# Antibody substitutions against a DUF5082 domain-containing protein

The target is a DUF5082 domain-containing protein from Bacillales: MYANSLSEIHSALSSKTSDVNEKINRLEQAKRQIKEEQNACLGEIAKIKNPDLAKSWTGNRAEDFQDARSDAYKAMSTIIHDDYDDYQEKIDGKIMMLNIEKKALSAAGTIAHEADVLLGKGEAVIDQLESKISYLKGWLF

The starting antibody Fv, numbered sequentially along its heavy (H:) and light (L:) chains: VH: QITLKESGPTLVKPTQTLTLTCTFSGFSRRTYAMFISWIRQPPGKALEWLALIFEDGRQRNNPSLKSRLTVTKDTSKNQVVLTMTNMDPVDTATYYCARLNENYSFDYWGQGTLVTVSS VL: DIQMTQSPSSLSTSVGDRVTITCRASQGFDSDLAWYQQKPGKAPKLLIYEASKLQSGVASRFSGSGSGTDFTFTISSLQPEDVATYFCQQLILMMYTFGQGTKLEIK

The structures described here and every effect on binding come from computation, not from experiment.

(1) The starting design is the first template. H:F35I shrinks a CDR-H1 residue lying against target Gly93 and Met96, while H:D56N neutralizes a CDR-H2 residue touching target Met97. The variant underperforms in silico and is dropped. Its placement on the target is uncertain, but a branched isoleucine may fill the space over glycine less well than a flat ring.

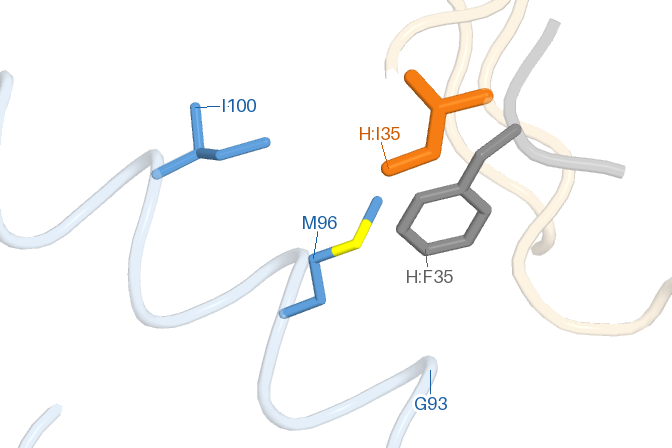
H:F35I with target Gly93, Met96 and Ile100, showing the old side chain in gray, the new in orange and the target in blue. Here and below, any dashes link polar atoms that lie close in one sampled model; only those that persist from model to model count as bonds in the text.

(2) H:N103D in CDR-H3, L:Q55A in CDR-L2 and L:I92V in CDR-L3 alter residues with no consistent target contact. Predicted binding is about the same, so the template stays. The new side chains also remain clear of the target, which probably explains the tolerance.

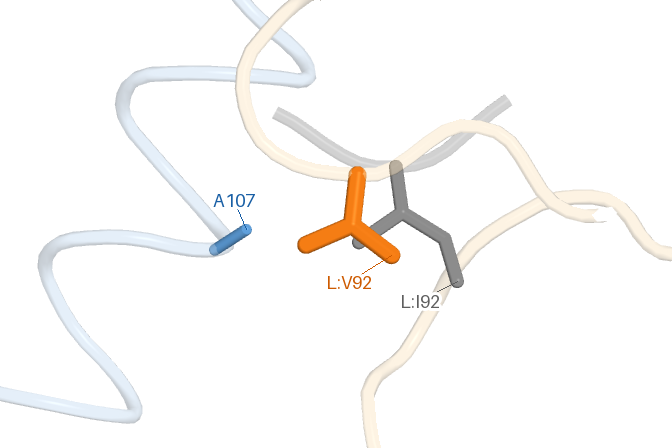
L:I92V with target Ala107.

(3) H:R30G removes a CDR-H1 side chain that grazes target Asp86 and Glu89. L:M94F changes a CDR-L3 residue resting on target Ile100, Glu101 and Ala104. The modelled interaction holds level, and neither is kept. Phenylalanine retains those partners and reaches target Trp139, so there appears to be room for a ring.

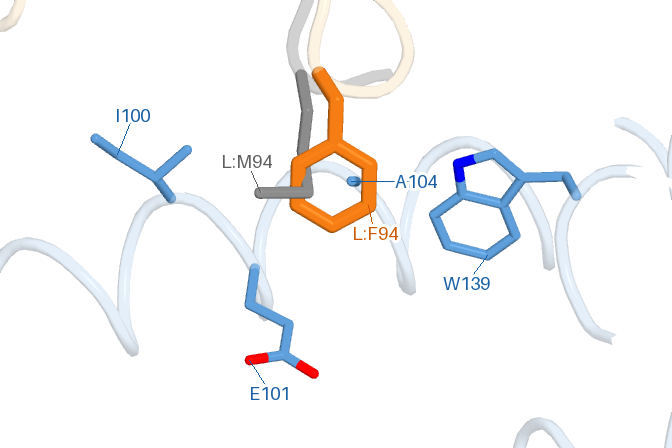
L:M94F with target Ile100, Glu101, Ala104 and Trp139.

(4) H:T31N, near target Glu89, accompanies H:Y104F and L:L93Y. H:Tyr104 in CDR-H3 lies against target Asn99, Ile100 and Lys103, and L:Leu93 in CDR-L3 against target Ala107, Ala108 and Tyr135. Predicted binding is weaker, and the template stands. No reliable arrangement emerges. Removing one hydroxyl could matter, as could pushing another into a nonpolar patch, but the effects cannot be separated.

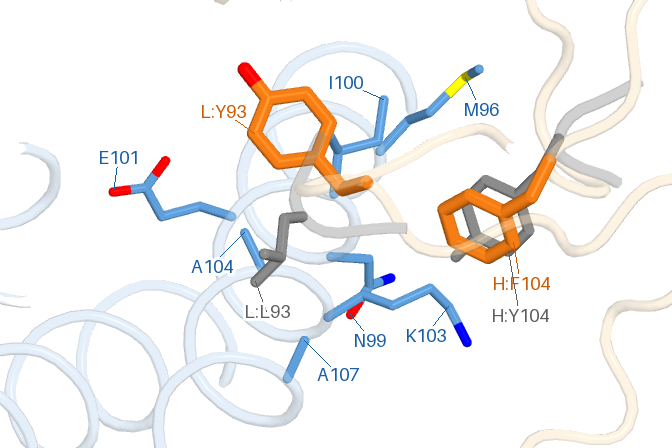
L:L93Y and H:Y104F with target residues including Asn99, Ile100, Lys103 and Ala107.

(5) H:T31W enlarges the CDR-H1 residue near target Glu89, H:D56L replaces the acid touching target Met97, and L:F29M replaces a CDR-L1 ring on target Ala107. The variant roughly matches the template in silico and is set aside. H:Leu56 only brushes target Lys94, and the other new residues find no lasting partner. H:Tyr104 gains contact with target Met96, perhaps offsetting the losses.

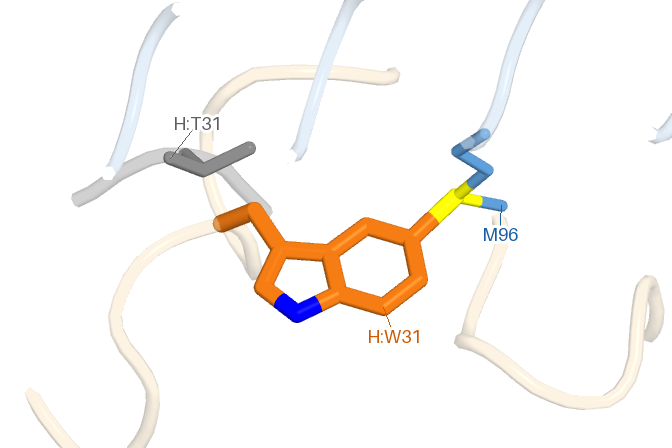
H:T31W with target Met96, the old binder overlaid on the new pose.

(6) H:S28R changes a CDR-H1 residue skimming target Glu89, and H:F54M changes a CDR-H2 ring lying on target Met97. Little happens to predicted binding, and the template is retained. H:Arg28 just reaches target Asp85, while H:Met54 still covers target Met97, suggesting that another sizeable hydrophobic side chain can do this job.

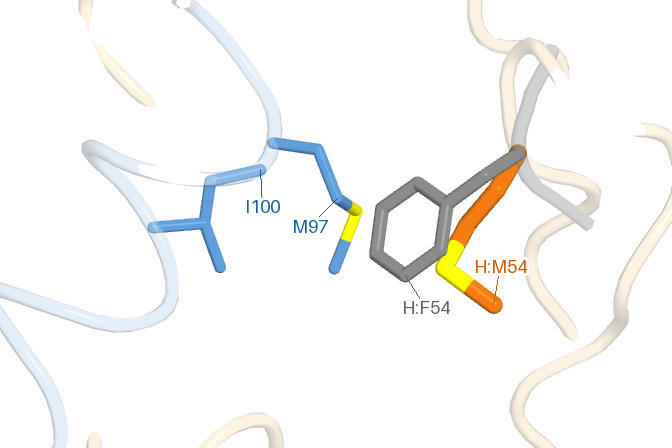
H:F54M with target Met97 and Ile100.

(7) H:E55D and H:D56S shorten CDR-H2 residues that graze target Lys90 and contact target Met97, respectively, while L:F29L removes the ring on target Ala107. The modelled interaction gets weaker, so all are discarded. The predicted complex is too uncertain to explain why, and both H:Asp56 and L:Phe29 are replaced without a net penalty in variant 5.

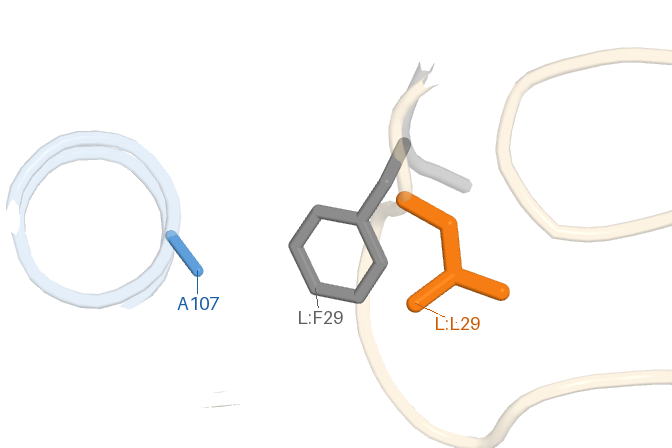
L:F29L with target Ala107.

(8) H:R29N removes a CDR-H1 arginine lying against target Glu89, and L:Q27V alters a CDR-L1 residue just within reach of target Ile111 and Glu114. Predicted binding is essentially unchanged, and neither carries forward. H:Asn29 loses hold of the target while L:Val27 settles against target Ile111, so a small loss and gain may cancel.

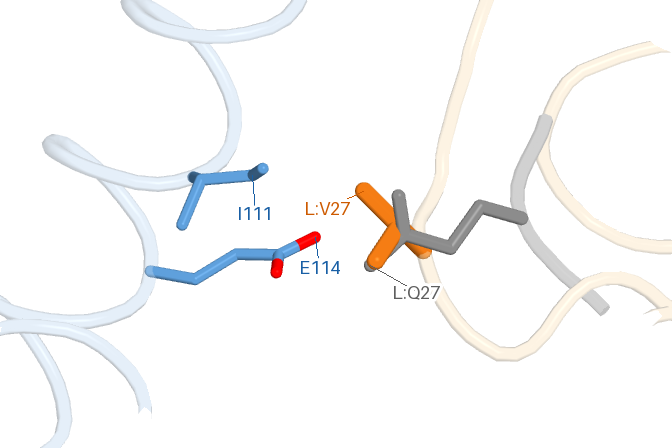
L:Q27V with target Ile111 and Glu114.

(9) H:N101I changes a CDR-H3 residue brushing target Met96, and L:Q27W enlarges the glutamine near target Ile111 and Glu114. In silico the variant is on a par with the template, which stays. The tryptophan spreads over target Ile111, Lys132 and Tyr135, but H:Leu100 loses target Met96 and L:Met94 loses target Glu101. Contact gained at the edge may be paid for in the center.

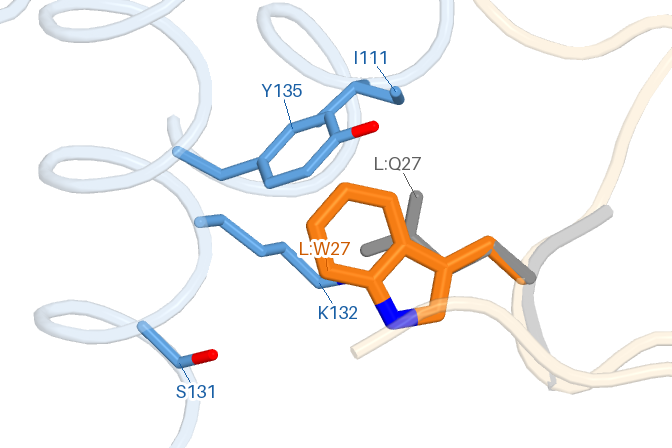
L:Q27W with target Ile111, Lys132 and Tyr135, the old binder overlaid on the new pose.

(10) H:Y32H alters a CDR-H1 residue grazing target Asp92, H:R58Y a CDR-H2 residue on target Met97, and L:L93F the leucine on target Ala107, Ala108 and Tyr135. Predicted binding is stronger, and this variant becomes the template. L:Phe93 keeps the leucine's partners and adds target Ala104, Ile111 and Trp139. H:Tyr58 stays on target Met97, H:His32 brushes target Glu89, and H:Asp56 now forms a salt bridge with target Lys94. Small alanines flanked by larger hydrophobic residues plausibly make a good seat for a phenyl ring, though no variant isolates L:L93F. Tyrosine at this position in variant 4 may suffer from its hydroxyl or from the accompanying substitutions.

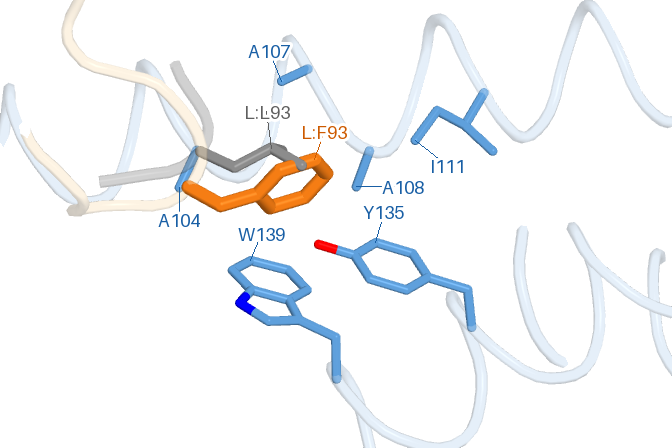
L:L93F with target Ala104, Ala107, Ala108, Ile111, Tyr135 and Trp139.

(11) H:F106Y adds a hydroxyl to a CDR-H3 residue without a regular target partner, and L:D32N neutralizes the CDR-L1 acid that forms a salt bridge with target Lys103. The pair underperforms in silico and is rejected. L:Asn32 makes only glancing contact with the lysine, and H:Tyr106 remains off the target. Because asparagine is about the size of aspartate, the lost charge is the likeliest cause.

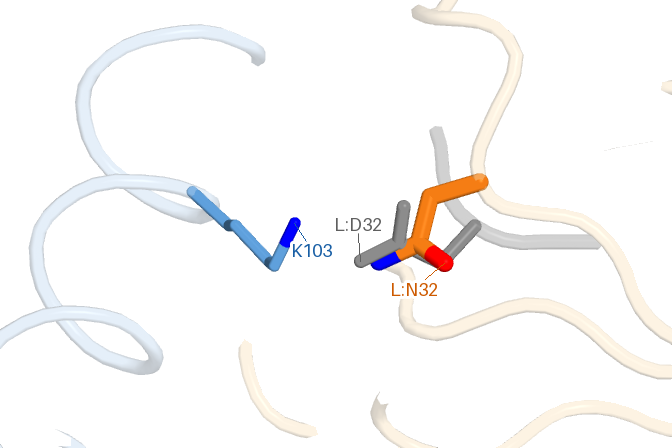
L:D32N with target Lys103.

(12) H:F35Q replaces the ring on target Gly93, Met96 and Met97, and H:Y104T the ring on target Met96, Ile100 and Lys103. The modelled interaction gets far weaker, leaving the template in place. The antibody can no longer be positioned with confidence. Smaller, polar side chains probably cannot cover this hydrophobic stretch of helix, although each substitution's share is unknown.

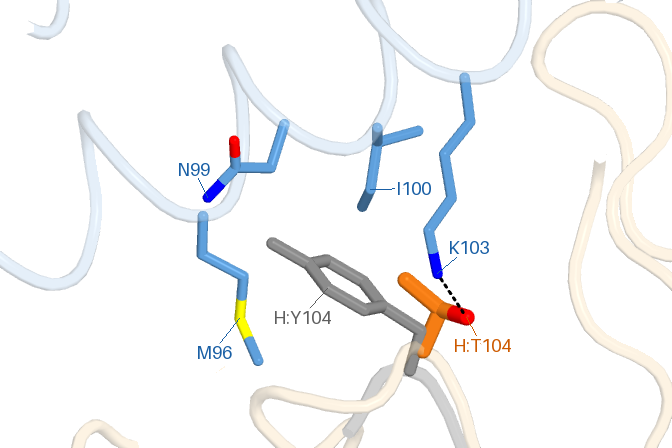
H:Y104T with target Met96, Asn99, Ile100 and Lys103.

(13) In CDR-H1, H:H32Y restores tyrosine near target Glu89, and H:A33R lengthens a residue skimming target Glu89 and Gly93. H:Y58S removes a ring from target Met97. Predicted binding hardly moves, and none is adopted. H:Tyr32 hydrogen-bonds to target Asp86, and H:Arg33 forms salt bridges with target Glu89 and Asp92, but H:Ser58 scarcely reaches the methionine. Exposed polar pairs compete with water, so they may only compensate for the lost packing.

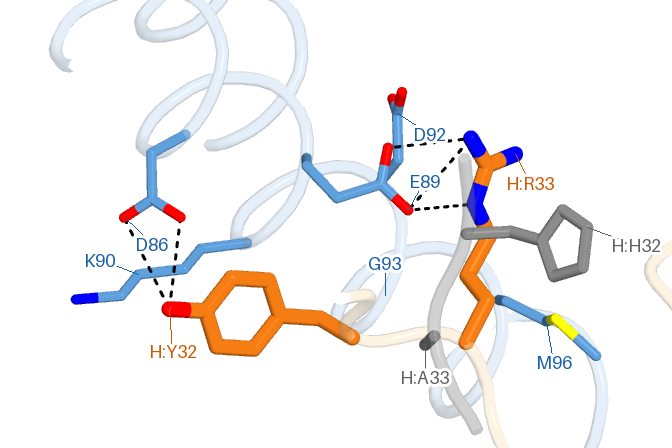
H:H32Y and H:A33R with target Asp86, Glu89, Lys90 and Asp92, the old binder overlaid on the new pose.

(14) H:R29Y replaces an arginine loosely touching target Asp82, Asp86 and Glu89, and H:F54T replaces the ring against target Gly93, Lys94 and Met97. Predicted binding is weaker, so the template stands. H:Tyr29 grazes target Glu89, while H:Thr54 falls out of contact. Since methionine is tolerated there in variant 6, threonine may simply be too short and polar, though H:R29Y could contribute.

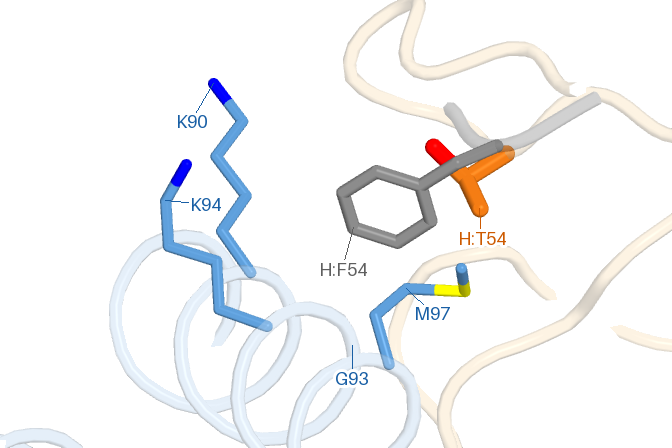
H:F54T with target Lys90, Gly93, Lys94 and Met97.

(15) H:R30G and L:M94F return on the current template, where H:Arg30 makes a backbone hydrogen bond with target Glu89 and L:Met94 rests on target Ile100, Glu101 and Ala104. The modelled interaction is again about equal, and the pair is left behind. The ring reaches target Trp139 as before, while the glycine only skims target Asp86 and Glu89. The substitutions may be individually neutral or may offset each other.

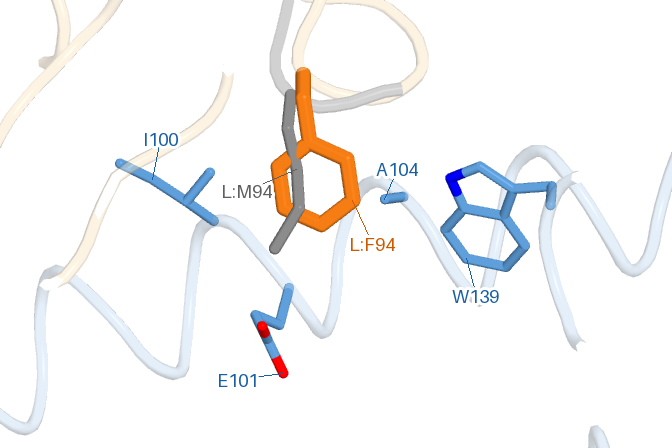
L:M94F with target Ile100, Glu101, Ala104 and Trp139.

(16) H:F35W enlarges the ring on target Gly93, Met96 and Met97, and L:Y96F removes a hydroxyl from a CDR-L3 residue brushing target Ile100. This variant outperforms the template in silico and replaces it. H:Trp35 lies across target Asp92, Gly93 and Met96, while L:Phe96 has no persistent contact. H:Phe54 gains target Met96, and H:Arg29 forms a salt bridge with target Glu89. Glycine leaves the helix backbone exposed, which may suit a broad indole. That fits the setbacks with isoleucine and glutamine, but a contribution from L:Y96F cannot be excluded.

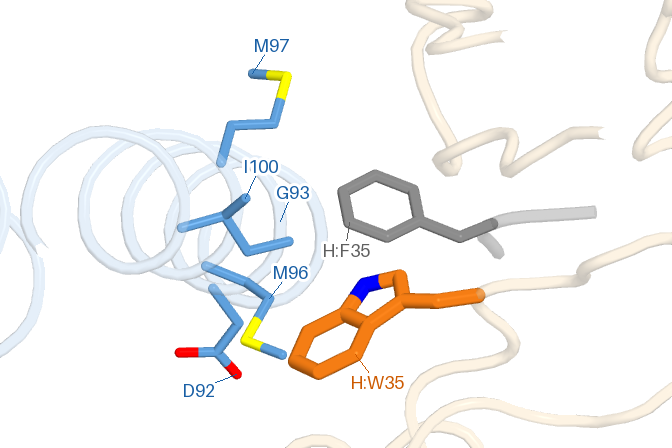
H:F35W with target Asp92, Gly93, Met96, Met97 and Ile100.

Variant 16 is the best design overall, carrying H:Y32H, H:F35W, H:R58Y, L:L93F and L:Y96F. Its predicted binding is far stronger than the starting design's, and its interface is modelled with moderate confidence.

Its sequence: VH: QITLKESGPTLVKPTQTLTLTCTFSGFSRRTHAMWISWIRQPPGKALEWLALIFEDGYQRNNPSLKSRLTVTKDTSKNQVVLTMTNMDPVDTATYYCARLNENYSFDYWGQGTLVTVSS VL: DIQMTQSPSSLSTSVGDRVTITCRASQGFDSDLAWYQQKPGKAPKLLIYEASKLQSGVASRFSGSGSGTDFTFTISSLQPEDVATYFCQQLIFMMFTFGQGTKLEIK

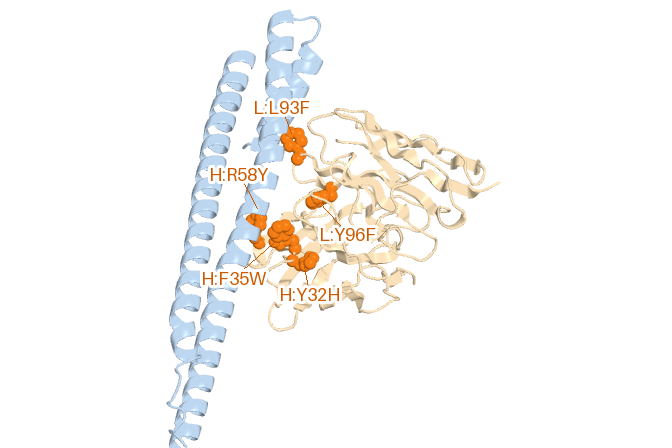
The final complex, with the target in pale blue, the binder in pale orange and side chains that differ from the start as orange spheres.

For this target, the predictions favor large hydrophobic side chains along its helical face. Tryptophan at H:35 covers target Gly93 and Met96, phenylalanine at H:54 covers target Met97, and tyrosine at H:104 covers target Ile100 and Lys103. Phenylalanine at L:93 fills the alanine-rich patch beside target Tyr135 and Trp139, while L:94 accepts methionine or phenylalanine. Complementary charges border this strip: L:Asp32 meets target Lys103, H:Asp56 meets target Lys94, and the more replaceable CDR-H1 arginines face the target's acids from Asp82 to Glu89.

Although the substitutions come in groups, the predictions argue against small or polar replacements at H:35, H:54 and H:104, and against neutralizing L:Asp32. They favor keeping the hydrophobic center well covered over adding contacts at its edges.